Shaping a minibinder against bacterial sigma-54

A leucine on a short helix of the target offers a hydrophobic patch in an otherwise largely polar site. The target is RNA polymerase subunit sigma-54 from bacteria, possibly just one domain of it, and the binder is an 81-residue miniprotein.

The target sequence: MTNLNKLYTLYDVHLQKEQEVLKDLLINHLPKEYTSKVILKLANDNITVDSQTVRNTKGGISKNILVFNAIIEIAKVYKDISNRLKKNLQTTDLKNNKKQ

The starting binder: DRVERVFRRLAKAVAEENGAEEVYYAIFRRGDNYLLIVVLVLSGNRLIAYIVLYEGGRFYMEPVRDQEEARRLLEIVKASQ

Predicted structure:
Amino acid sequence: MTNLNKLYTLYDVHLQKEQEVLKDLLINHLPKEYTSKVILKLANDNITVDSQTVRNTKGGISKNILVFNAIIEIAKVYKDISNRLKKNLQTTDLKNNKKQ
Amino acid sequence: DRVERVFRRLAKAVAEENGAEEVYYAIFRRGDNYLLIVVLVLSGNRLIAYIVLYEGGRFYMEPVRDQEEARRLLEIVKASQ
Repeated sequence: MTNLNKLYTLYDVHLQKEQEVLKDLLINHLPKEYTSKVILKLANDNITVDSQTVRNTKGGISKNILVFNAIIEIAKVYKDISNRLKKNLQTTDLKNNKKQ
Repeated sequence: DRVERVFRRLAKAVAEENGAEEVYYAIFRRGDNYLLIVVLVLSGNRLIAYIVLYEGGRFYMEPVRDQEEARRLLEIVKASQ
């Protein structure tokens, strides 16, 4: 349900590298259960929103800079978690089975 | 009450996100602290609960996926109705 072209227009994301970053965050890293996380995050900033507002913002139906930024920040948190996991797995100690 | 409005929005959001067939929730207050317990009933009578605390001006939310704990929370919510 993400209309990336609408989002690029709404938020003036015209550089290809920026578009690729936004696409990666929204498609590959935003959790399925993002609406409650955005509501909680904004509530802690004294901003009360409902699920429909969050979904409409993600879908490019309405422009809402505060909600959009919160969605991006949530996606970045999950990307950082994913990257830390990949780094931890790269440090896994591999035993050498070549013994005398 | 802003805290209760946020609690209701969170309860609705987690219910929608999980595709809950039934939703039970209760709000408990002690002075300036608020507690929301949400218990979602999913297909196959599986439960997911959420505990939301408002303390020191901040909201904290944790899921409860253990079935025995979720059942105990459901009984607490039902008893408060």

That leucine is the target's L40, on a helix running from Y34 to N44, with E33 just before it and a loop from N46 to D50 after it. The binder lays its first helix along this stretch, with L10 against the target's S36, I39 and L40, while F59 and M61 on its fourth strand also cover L40. Each candidate is made from the best design so far, the incumbent, and compared with it. All structures and effects here come from a structural model, so they are plausible predictions that no measurement has confirmed.

The first candidate, N45G, is predicted to be neutral. Position 45 lies on the binder's third strand, and neither asparagine nor glycine makes a lasting contact with the target. The starting design remains the incumbent.

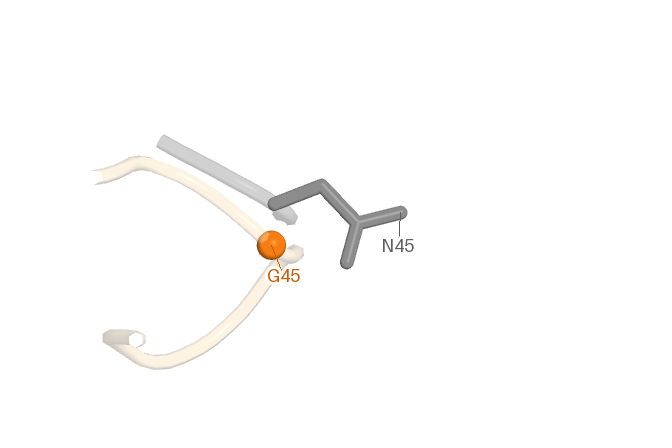
Close-up of N45G, with no target residue near enough to draw; the close-ups show the old side chain in gray, the new in orange and target residues in blue. Only one of the repeated predictions is pictured each time, with dashes for its possible hydrogen bonds; the text goes by what most predictions agree on, which may be fewer bonds.

R9N, on the first helix, is predicted to be beneficial. The arginine lies against the target's T48 and D50. The asparagine keeps D50, reaches I39 and hydrogen bonds to the backbone of V49, while the binder's R5 takes over the contact with T48. A short amide seems to suit this loop, probably because it can meet the main chain with less flexibility to give up than an arginine. This candidate becomes the incumbent.

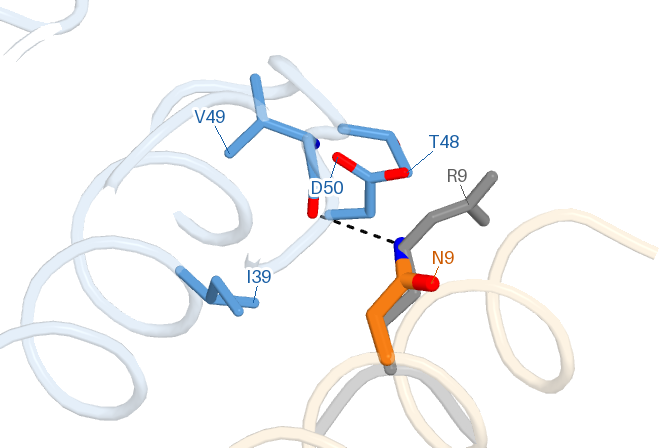
R9N beside the target's I39, T48, V49 and D50.

For E16W the predicted effect is neutral. The glutamate, further along the same helix, hydrogen bonds to the target's S51 and forms a salt bridge with R55. Tryptophan gives up both and rests against R55. An aromatic ring is a reasonable partner for arginine, so either the trade is even or the polar contacts contribute little. E16 stays.

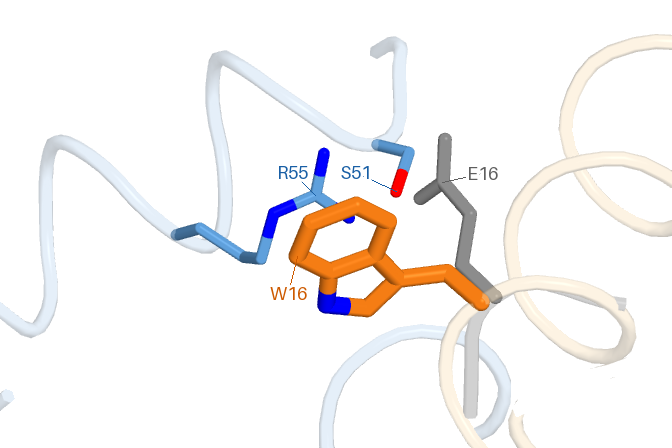
E16W with the target's S51 and R55.

K12Q/Y60E is predicted to be beneficial. Position 12 on the first helix only grazes the target's S51, and position 60 on the fourth strand only grazes L40, both before and after, so the contacts do not explain the gain. The pair makes the binder more negative, which might suit a lysine-rich target, but neither replacement can be credited individually. Both join N9 in the new incumbent.

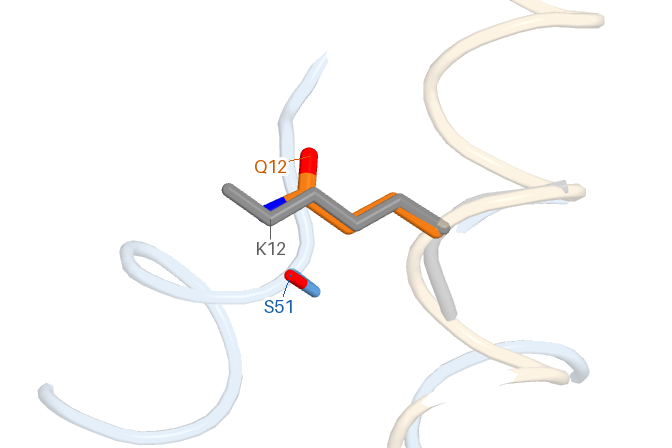
K12Q near the target's S51.

With E16A/F59I, the prediction is strongly deleterious. Alanine loses the links to the target's S51 and R55. Isoleucine keeps the backbone hydrogen bond to N44 and the contact with L40, but no longer covers A43 and N44 as the phenyl ring does. The binder's M61 also comes away from L40, while R2 gains some contact with the target's N46. Since position 16 has already tolerated losing its polar contacts, the missing ring is the likelier cause, though the pair cannot prove it. The incumbent is unchanged.

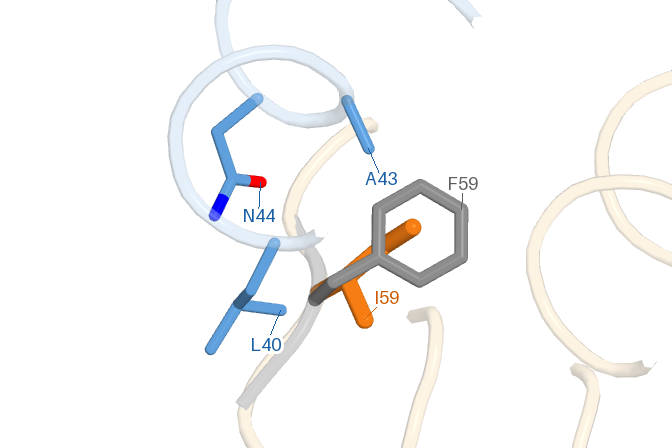
F59I against the target's L40, A43 and N44.

E17N/Y50F is predicted to be deleterious. The binder's E17 sits at the start of the target helix, hydrogen bonding to the backbone of T35 and S36 and to the S36 side chain. Asparagine still touches E33 but is left bonding only to T35, and the binder's A13 slips off T35. On the third strand, phenylalanine loses the tyrosine's faint contact with the target's E33. The changes at 17 look more consequential, and neither replacement is kept.

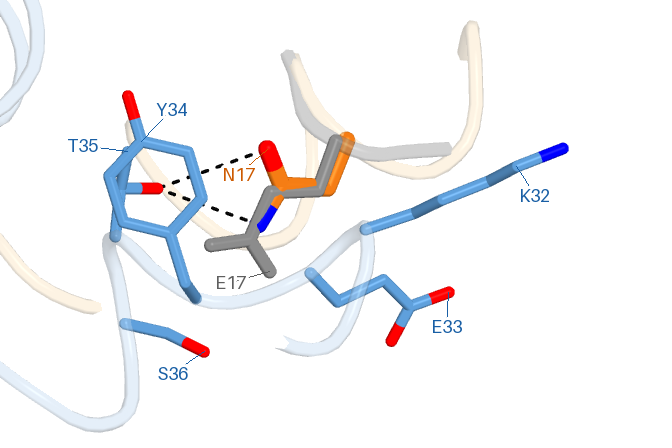
E17N beside the target's K32, E33, Y34, T35 and S36.

A13G removes a single methyl group and is predicted to be strongly deleterious. The alanine fits against the target's T35 and S36, whereas glycine leaves both and merely brushes S51. The hydrogen bond from the binder's R2 to the target's N46 also disappears. The methyl probably fills a close gap between the helices, and glycine may additionally loosen the binder's helix. A13 is retained.

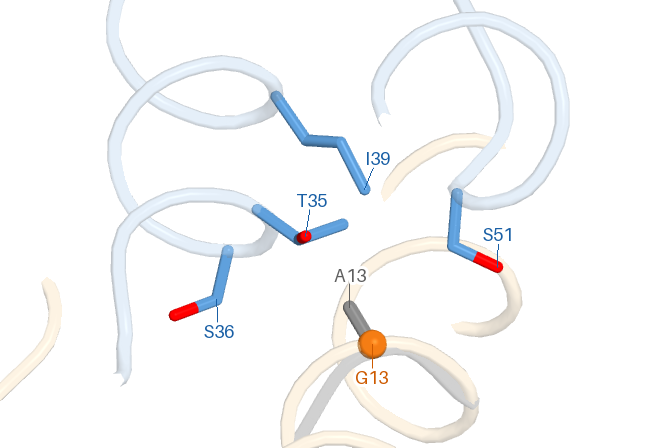
A13G among the target's T35, S36, I39 and S51.

The replacement E16L is predicted to be neutral. Leucine can make neither the hydrogen bond to the target's S51 nor the salt bridge with R55, and it hardly reaches either residue. Taken with the tryptophan result, this suggests that these contacts add little, as is common for charge pairs exposed to water. The incumbent stands.

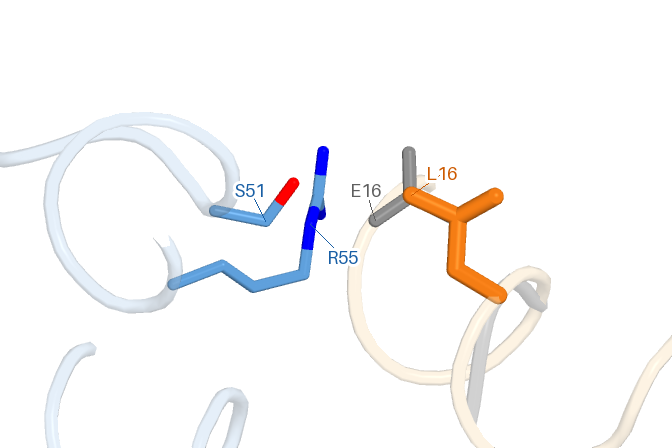
E16L near the target's S51 and R55.

On its own, E17N is predicted to be deleterious, so the earlier loss does not require Y50F. Here the asparagine hydrogen bonds to the side chains of the target's T35 and S36, but the bonds to their backbone are gone. The first turn of a helix exposes unpaired NH groups and a partial positive charge, which a carboxylate caps well. That capping appears to be worth more than relieving the like-charge approach to the target's E33. E17 stays.

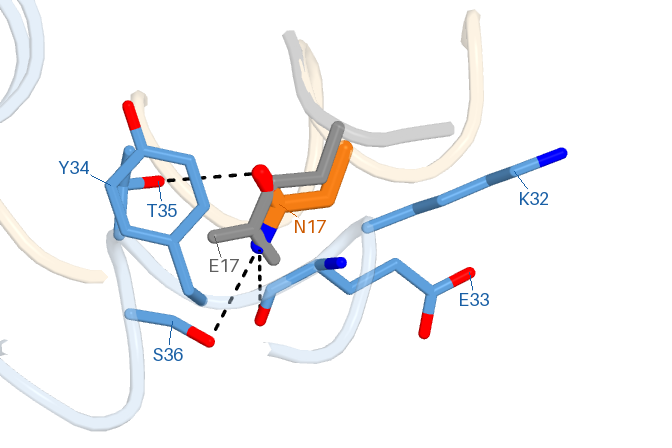
E17N, made alone, with the target's K32 through S36.

E17G/F59Y gives a strongly deleterious prediction. Glycine abandons the target's T35 and S36 and keeps only a trace of contact with E33. New hydrogen bonds from the binder's N18 and Y50 to E33 do not make up the difference. Tyrosine at 59 reproduces the phenylalanine's contacts with L40, A43 and N44, so suspicion falls on the lost cap. The candidate is set aside.

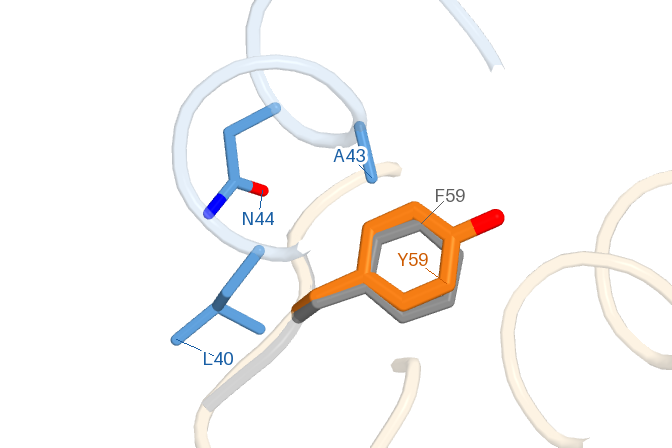
F59Y, from the paired replacement, over the target's L40, A43 and N44.

V14F/M61A is predicted to be neutral. On the first helix, phenylalanine turns the valine's marginal contact with the target's S36 into real packing, while on the fourth strand alanine largely withdraws from L40. A gain may be cancelling a loss, or both may be minor. Methionine is evidently dispensable in this combination, but the incumbent keeps V14 and M61.

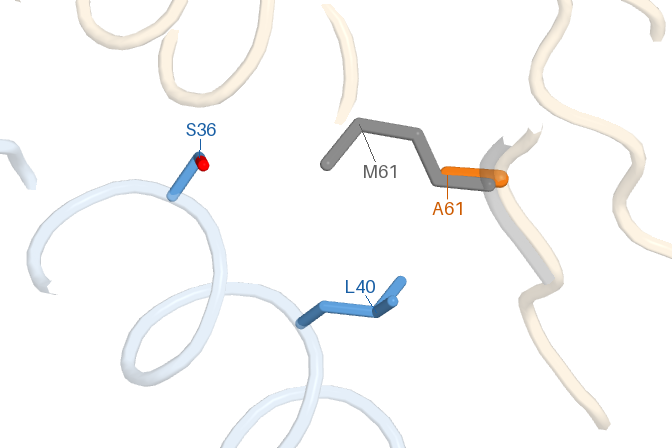
M61A with the target's S36 and L40.

The model predicts R2Y/E17D to be strongly deleterious. Near the binder's N-terminus, tyrosine keeps the hydrogen bond to the backbone of the target's A43 but loses the one to N46. Aspartate preserves the charge at 17 and bonds to the T35 side chain and S36 backbone, yet loses the T35 backbone, the S36 side chain and the packing against both. It may simply be a methylene too short, although the blame cannot be divided between the replacements. Neither is carried forward.

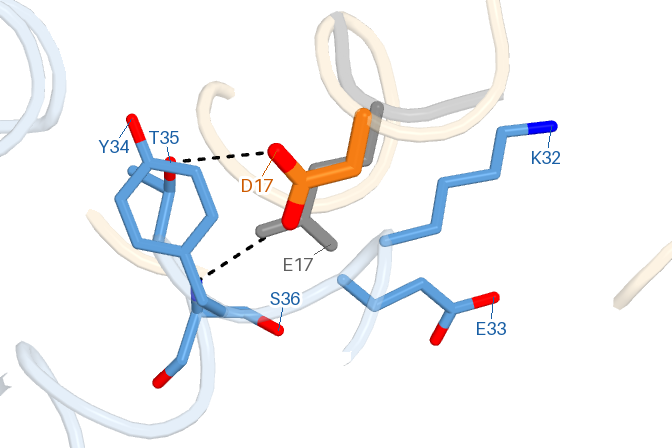
E17D beside the target's K32 through S36.

V14N/E60P is likewise predicted to be strongly deleterious. Asparagine gains a hydrogen bond to the target's S36, proline loses a glancing contact with L40, and the binder's R2 settles against N46. These shifts hardly account for so large a loss. Proline lacks a backbone NH and may distort the strand carrying F59 and M61, or asparagine may be a poor substitute for valine in the helix. The incumbent holds.

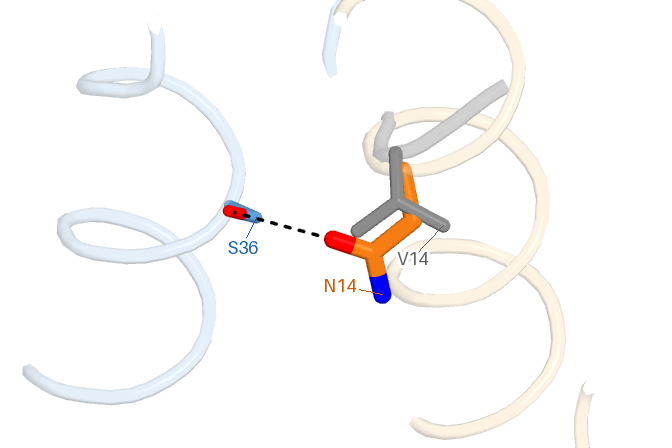
V14N next to the target's S36.

Taken alone, F59Y is predicted to be neutral. The ring still covers the target's L40, A43 and N44, and the backbone bond to N44 survives, which points to E17G as the main problem in the earlier pair. The bond from the binder's R2 to the target's N46 vanishes here without apparent cost, so its loss probably does not explain A13G or R2Y/E17D either. F59 remains.

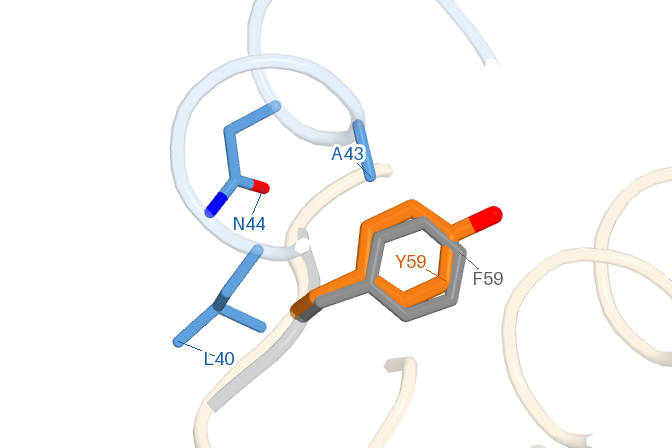
F59Y, made alone, against the target's L40, A43 and N44.

Neutral is also the prediction for R65Q. In the incumbent this loop arginine forms a salt bridge with the target's E33, whereas glutamine makes no persistent contact. As at position 16, a peripheral charge pair seems to contribute little. The replacement is not adopted.

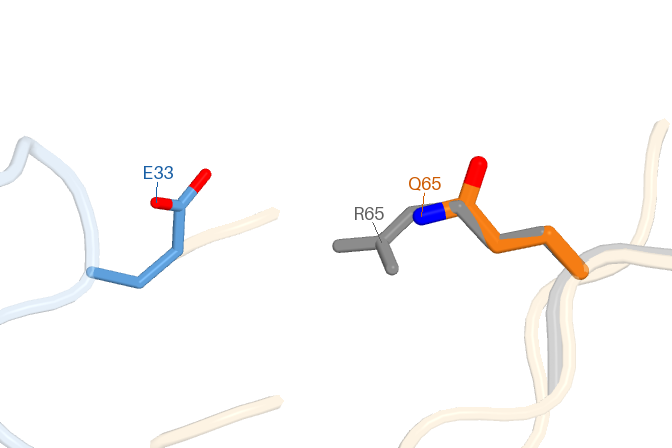
R65Q near the target's E33.

N9G/M61E is predicted to be strongly deleterious. Glycine loses the target's V49 backbone and D50 and scarcely reaches I39, while the binder's R5 leaves T48. Glutamate at 61 only skims the target's K37 and L40, bringing a charge close to the hydrophobic patch. The binder's E17 also shifts, gaining a bond to the backbone of Y34 but losing its packing against S36. Either replacement could be responsible, and both are discarded.

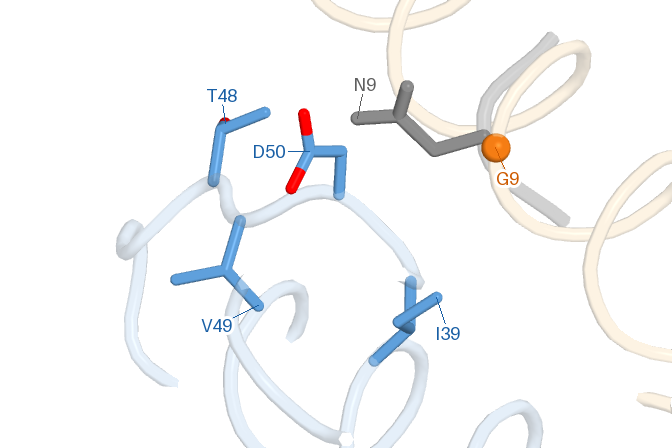
N9G with the target's I39, T48, V49 and D50.

The best design overall is therefore R9N/K12Q/Y60E. It is predicted to be a large improvement on the start, and its interface is modelled with confidence.

The final binder: DRVERVFRNLAQAVAEENGAEEVYYAIFRRGDNYLLIVVLVLSGNRLIAYIVLYEGGRFEMEPVRDQEEARRLLEIVKASQ

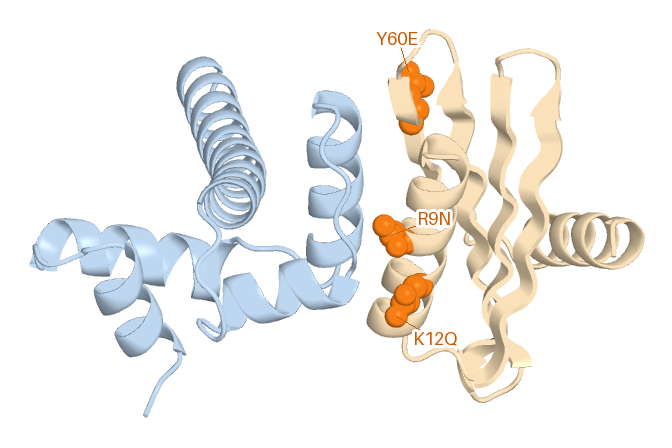
The final complex, with the target in pale blue, the binder in pale orange and the side chains that differ from the start as orange spheres.

For this target, the predictions favor a binder that holds both ends of the L40 helix and covers its middle. At the start, they favor glutamate at binder position 17 to cap T35 and S36, with alanine at 13 fitted close beside it. Over the target's L40, A43 and N44, they favor an aromatic ring at 59, either phenylalanine or tyrosine. The binder's V6 and L10 complete the hydrophobic face, though neither is varied here. At the following loop, asparagine at 9 is preferred to arginine, apparently for its bond to the V49 backbone. Q12 and E60 are favored as a pair, for reasons the contacts leave open.

The salt bridges from binder positions 16 and 65 appear optional. The predictions argue against glycine at 13 and a shorter side chain at 17 and, less certainly because they come only in pairs, against isoleucine at 59, glycine at 9, asparagine at 14, tyrosine at 2, proline at 60 and glutamate at 61.